The binder covers a mostly helical surface on the stage 0 sporulation protein A homolog from Clostridiaceae, where hydrophobic side chains lie among charged ones and short loops link the helices. The starting design is a 66-residue minibinder that lays two helices across this surface.

Target sequence: MMQKGKIIIAVGNIETATKLKTLLTQEGYDIIALCTSGNELIRLVMQYSPDLVLVGYKFKDMSLLDAYENLVDYTSFLALVNEPYRSYIEEDTDIYCMGTKISSVLLTNAIDLIFQSKRRIKKLKQKVEKLEHTLEDRKLIEKAKGQLMSTSGLTENEAFRYMQKISMDSGRRMKDIASLILQELE

Starting design: SEQARKERNARKMMQLAVALTRKIAAEDLRKVRERGGSLEDVRKVARMAVRLLEYGLEMAILILNH

All structures and effects described here come from computer prediction, not from measurement. Each round tests one mutation against the working design, the best version so far.

The first round changes His66 to Asn. This histidine, the binder's last residue, hydrogen bonds to the target's Glu158 and to the backbone of its Gly153. Predicted binding is weaker. Asparagine finds no lasting partner, probably because it is too short, and the binder's Met13 loses touch with the target's Leu154.

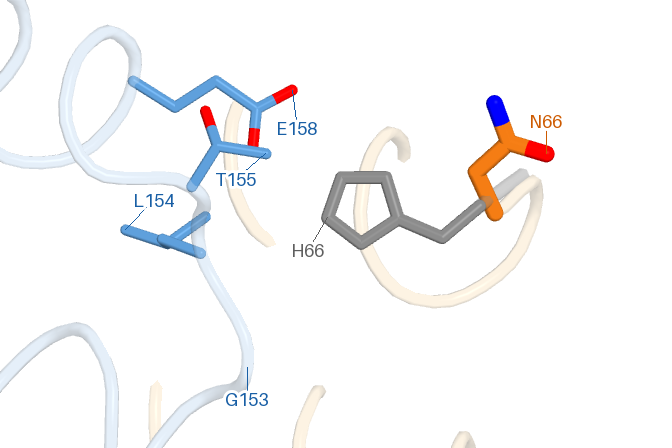
His66 to Asn near the target's Gly153 and Glu158, with the old side chain gray, the new one orange and target residues blue. The close-ups each come from a single predicted structure, whose polar contacts are dashed; the text goes by what most predictions agree on, which may be fewer bonds.

Next comes Lys12 to Arg, on the first helix, where lysine only grazes the target's Thr151 and Ser152. Computed binding stays about level, so lysine remains. Arginine does hydrogen bond to the Thr151 backbone, but such a bond at the rim may be worth little more than the water it displaces.

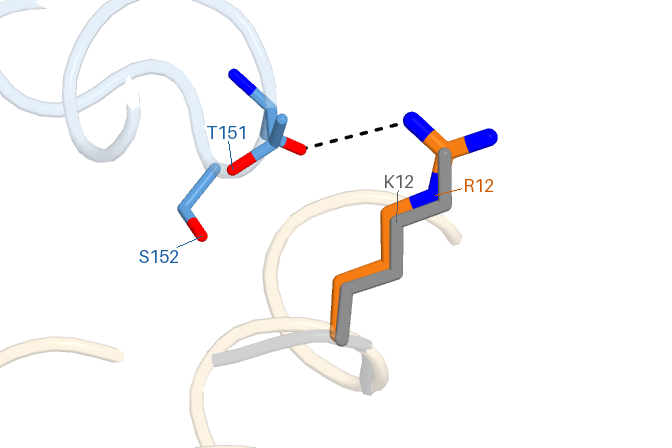
Lys12 to Arg beside the target's Thr151 and Ser152.

One turn along, the third round tries Leu16 to Val. The leucine rests against the target's Glu184 and Leu185. The modelled interface deteriorates. Valine keeps only Leu185, and although the binder's Lys12 settles against Thr151, its Leu20 parts from Tyr162 and the second helix loses contacts too. The shorter side chain seems to fill the site poorly and shift the whole binder.

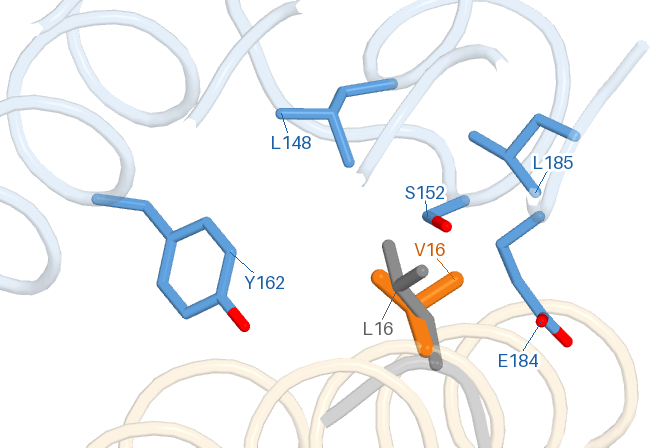
Leu16 to Val, with the target's Leu148, Glu184 and Leu185.

Leu16 to Arg then puts a long, charged side chain in place of the same contact with Glu184 and Leu185. This mutation is expected to hurt. Arginine touches the target's Leu148, hydrogen bonds to Thr151 and Ser152, and forms a salt bridge with Glu184. However, it leaves Leu185, the binder's Ala19 leaves Glu184, and Leu20 trades Ile181 for Ile166. The new polar bonds apparently cannot replace leucine's hydrophobic fit, and Leu16 stays.

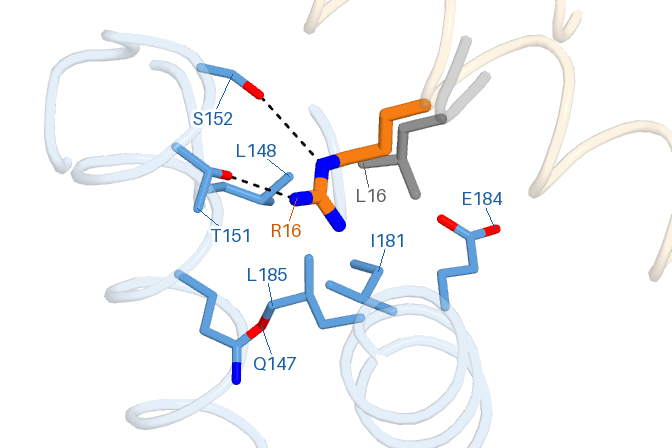
Leu16 to Arg among the target's Leu148, Thr151, Ser152, Glu184 and Leu185.

The fifth round moves to the second helix with Met59 to Trp. Methionine lies across the target's Leu154, Glu158 and Tyr162. Computed binding goes down. Tryptophan keeps those partners and adds Arg161, but the binder's Tyr55 gives up Ile166 and its hydrogen bond to Asp169, bonding to the Arg161 backbone instead. The rigid ring probably displaces a helix that flexible methionine lets sit close.

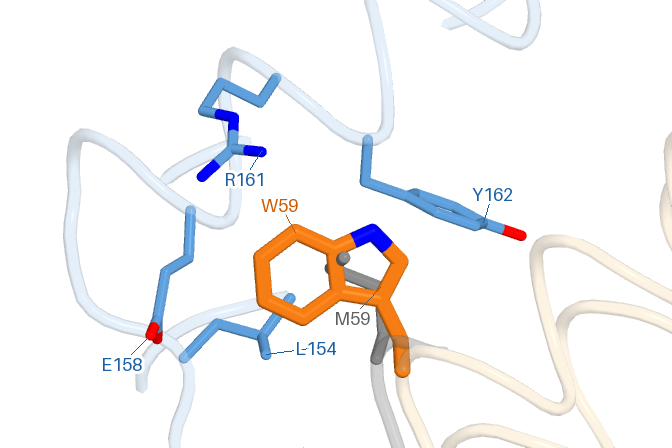
Met59 to Trp, with the target's Leu154, Glu158, Arg161 and Tyr162.

Leu52 to Lys alters a second-helix residue that leans on the target's Ile166. The result is weaker predicted binding. Lysine still touches Ile166, reaches Ser170 and forms a salt bridge with Asp169, yet the binder's Ile24 and Met48 both lose Ser170, and Ile24 loses Arg172 as well. A charge in this partly buried spot may disturb more than the salt bridge repays.

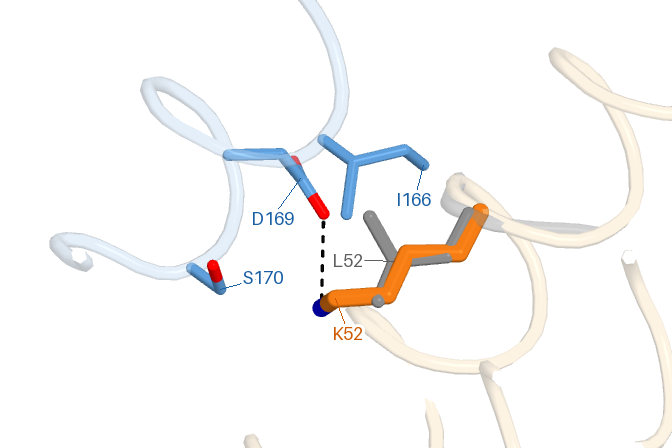
Leu52 to Lys facing the target's Ile166, Asp169 and Ser170.

Round seven replaces the same neighbor of Ile166 with an aromatic residue, Leu52 to Trp. The modelled interface is essentially unchanged, and leucine is retained. Tryptophan spreads over the target's Ile166, Asp169 and Ser170, while the binder's Met48 slides from Ser170 to Asp169. There appears to be room for uncharged bulk here, but no reward for it.

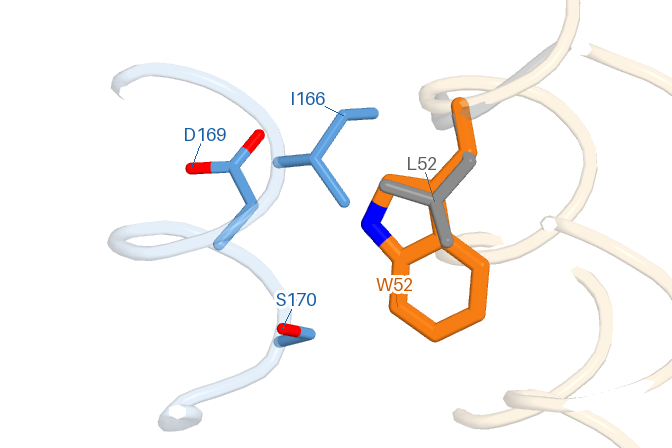
Leu52 to Trp over the target's Ile166, Asp169 and Ser170.

Met48 to Phe follows, one turn earlier, where methionine contacts the target's Ser170. Predicted binding comes out weaker. Phenylalanine covers both Asp169 and Ser170, but farther along the helix Tyr55 separates from the target's Ile166 and Met59 from its Glu158. The stiff ring may lever the helix slightly off the surface.

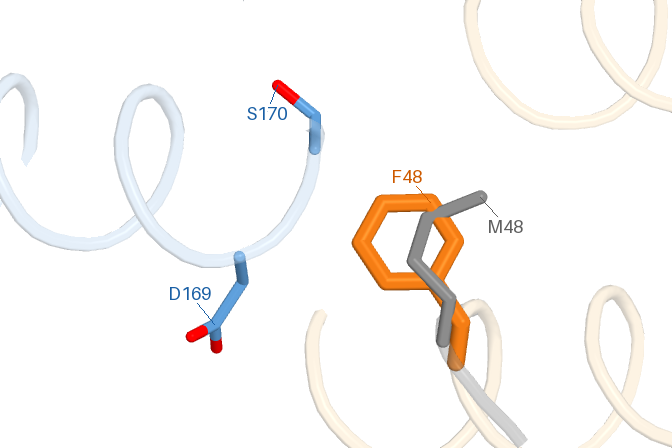
Met48 to Phe next to the target's Asp169 and Ser170.

The ninth round tests Ile63 to Phe. Near the end of the second helix, this isoleucine nestles against the target's Ser152 and Leu154. Computed binding falls sharply. The binder can no longer be placed reliably, so there are no new contacts to interpret. A plausible cause is that the ring cannot fit against the target's loop.

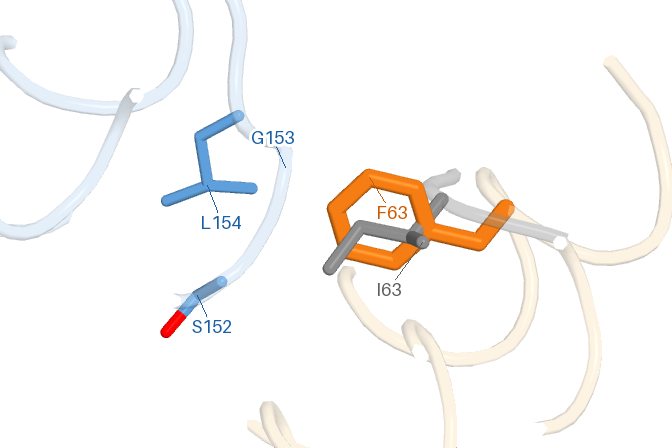
Ile63 to Phe by the target's Ser152, Gly153 and Leu154.

Ile63 to Tyr offers the same Ser152 and Leu154 site a ring bearing a hydroxyl. The modelled interface deteriorates severely, and again the binder's position is uncertain. With both aromatic residues behaving alike, size and shape are likelier causes than polarity. The working design keeps Ile63.

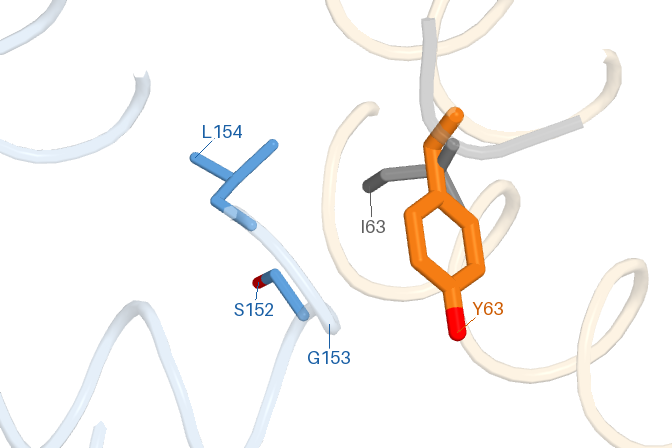
Ile63 to Tyr by the target's Ser152, Gly153 and Leu154.

Round eleven makes Glu58 to Gln, at a second-helix glutamate that forms a salt bridge with the target's Lys165. The swap is expected to hurt binding. Glutamine holds no stable contact with the target, and since it is nearly the same shape as glutamate, the missing negative charge is the likely reason.

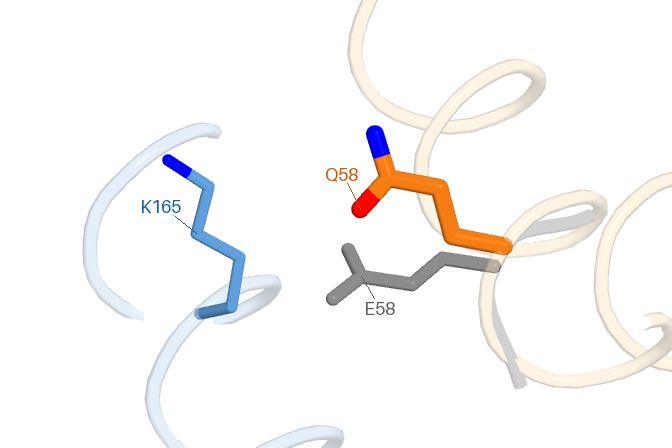
Glu58 to Gln opposite the target's Lys165.

His66 to Gln returns to the terminal histidine and its hydrogen bonds with the target's Gly153 and Glu158. Computed binding hardly moves, and the mutation is not adopted. Glutamine keeps the bond to the Gly153 backbone, though the one to Glu158 goes, as does Met13's contact with Leu154. Its extra length over asparagine probably lets it stay attached to the loop.

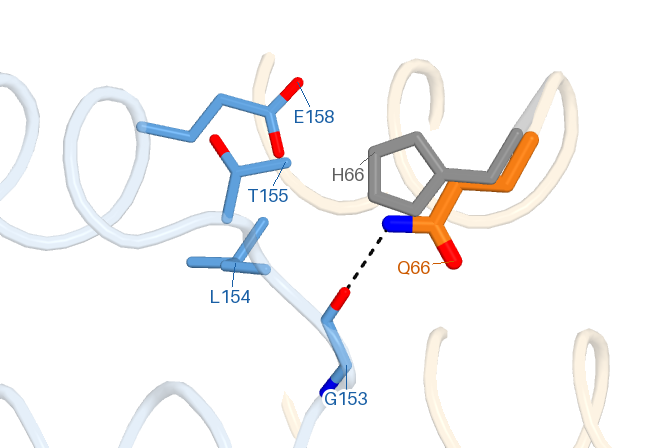
His66 to Gln near the target's Gly153 and Glu158.

Met59 to Ile places a branched side chain where methionine spans the target's Leu154, Glu158 and Tyr162. The prediction is for weaker binding. Isoleucine reaches only Leu154, and the binder's Met13, Arg51 and Tyr55 all lose contacts. Taken with the tryptophan result, this suggests that the site needs a side chain both long and slender.

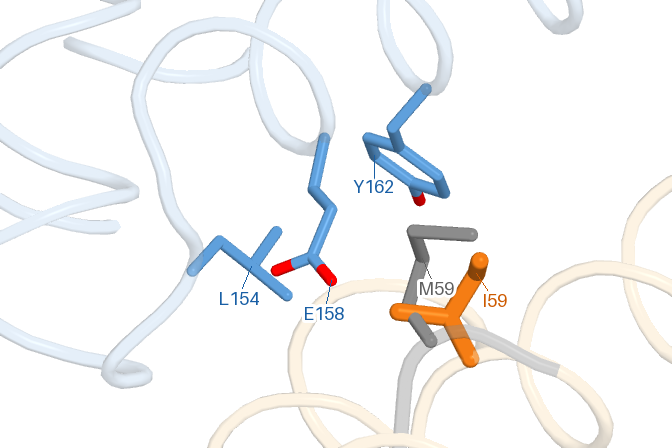
Met59 to Ile, with the target's Leu154, Glu158 and Tyr162.

The fourteenth round tries His66 to Arg, again replacing the histidine that bonds to the target's Gly153 and Glu158. The modelled interface improves, and Arg66 joins the working design. Arginine gives up the backbone bond but forms a salt bridge with Glu158, with no contacts lost elsewhere. Its reach and full positive charge probably suit this carboxylate better than histidine or either amide does.

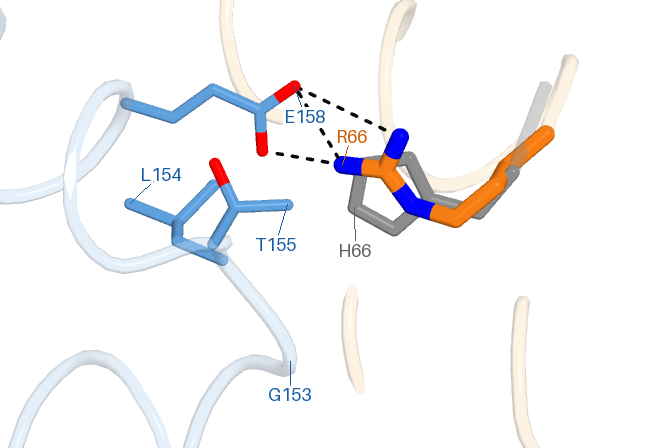
His66 to Arg near the target's Gly153 and Glu158.

With Arg66 in place, the next mutation is Tyr55 to Asp. In the middle of the second helix, tyrosine lies against the target's Tyr162, Lys165, Ile166 and Asp169, and hydrogen bonds to the last of these. Computed binding goes up, so Asp55 is carried forward. Aspartate still touches Tyr162, Lys165 and Ile166, and the binder's Leu52 now reaches Asp169. On the other hand, the new negative charge sits close to Asp169, and the binder's Arg51 loses its salt bridge to that residue. The contacts do not readily explain the gain, though a smaller side chain may let the helix settle, and nearby Lys165 may offset the charge.

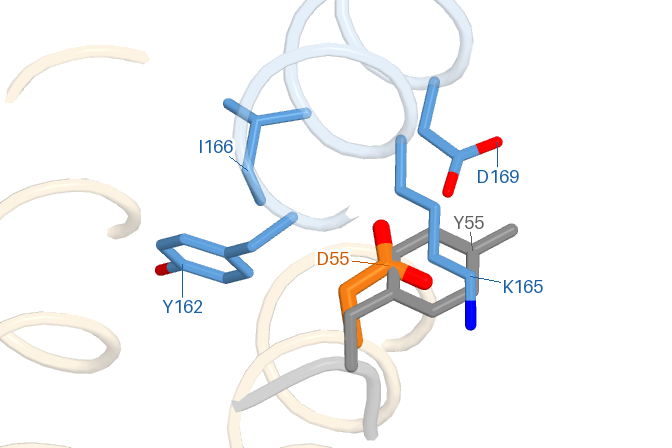
Tyr55 to Asp among the target's Tyr162, Lys165, Ile166 and Asp169.

Round sixteen is Lys44 to Ala, at a second-helix lysine with no consistent target contact. Predicted binding is much the same, and lysine stays. Alanine also makes no contact, as fits a position outside the interface.

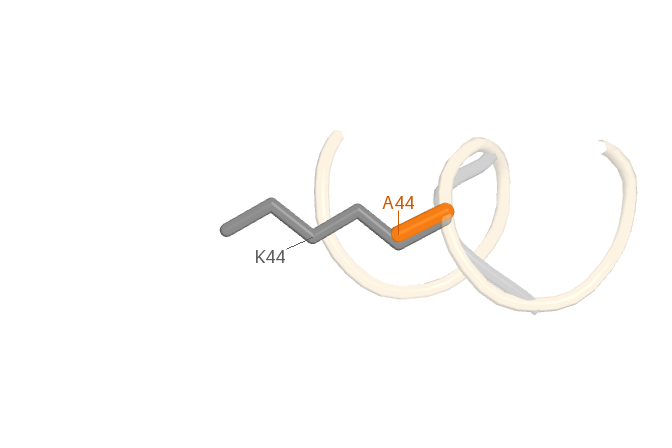
Lys44 to Ala, with no target residue near enough to draw.

Glu58 to Gly removes the side chain that pairs with the target's Lys165. The modelled interface deteriorates. Glycine offers the target nothing, and the neighboring Met59 loses its contact with Glu158. The lost salt bridge is the probable cause, and glycine's flexibility may also loosen the helix.

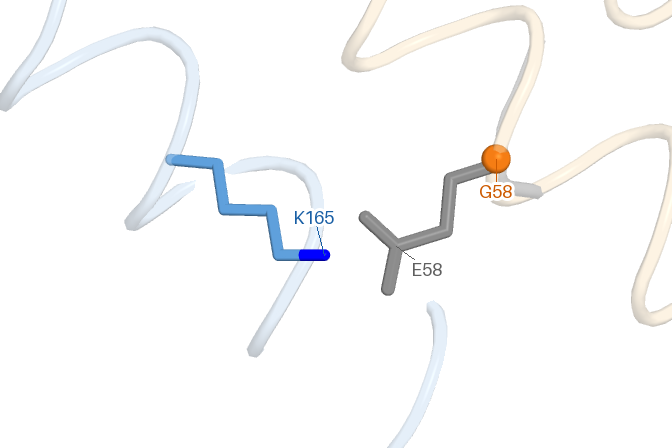
Glu58 to Gly opposite the target's Lys165.

Glu58 to Gln is then tested on the design carrying Asp55 and Arg66, where glutamate still bridges to the target's Lys165. Computed binding goes down, as it did before. This time glutamine hydrogen bonds to Lys165, while Met59 loses Glu158. A neutral hydrogen bond seems a poor substitute for the charge pair, and Glu58 is kept.

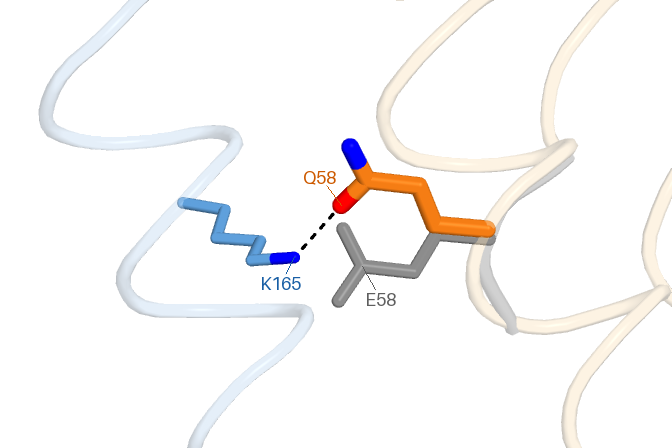
Glu58 to Gln in the updated design, opposite the target's Lys165.

The best design overall carries His66 to Arg and Tyr55 to Asp. Its predicted binding is much stronger than that of the starting design, and its interface is modelled with confidence.

Final design: SEQARKERNARKMMQLAVALTRKIAAEDLRKVRERGGSLEDVRKVARMAVRLLEDGLEMAILILNR

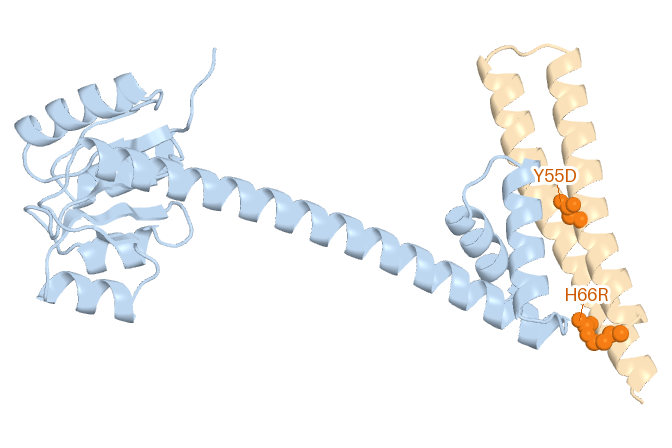
The final complex, with the target pale blue, the binder pale orange and the side chains of Asp55 and Arg66 as orange spheres.

On this target, the predictions favor a closely fitted hydrophobic core. The binder's Leu16 covers Glu184 and Leu185, long and flexible Met59 spans Leu154, Glu158 and Tyr162, and compact Ile63 meets Leu154. Position 48 does better with methionine than phenylalanine, while position 52, over Ile166, accepts leucine or tryptophan. Met13, Leu20 and Ile24 complete the core in the model, but were never varied.

Around that core, the predictions favor a negative charge at binder position 58 for the target's Lys165, and a long, positive side chain at 66 for Glu158. They also prefer aspartate to tyrosine at 55, for reasons that remain unclear. The salt bridges from the binder's Lys23 to Glu184, and from its Glu27 and Asp28 to Arg172, persist but are untested.

The changes to avoid, by these predictions, are above all aromatic rings at 63, followed by rings at 48 or 59, shorter branched residues at 16 or 59, positive charges at 16 or 52, asparagine at 66 and loss of the charge at 58. A new local contact is a poor guide when it disturbs the fit elsewhere along the helices.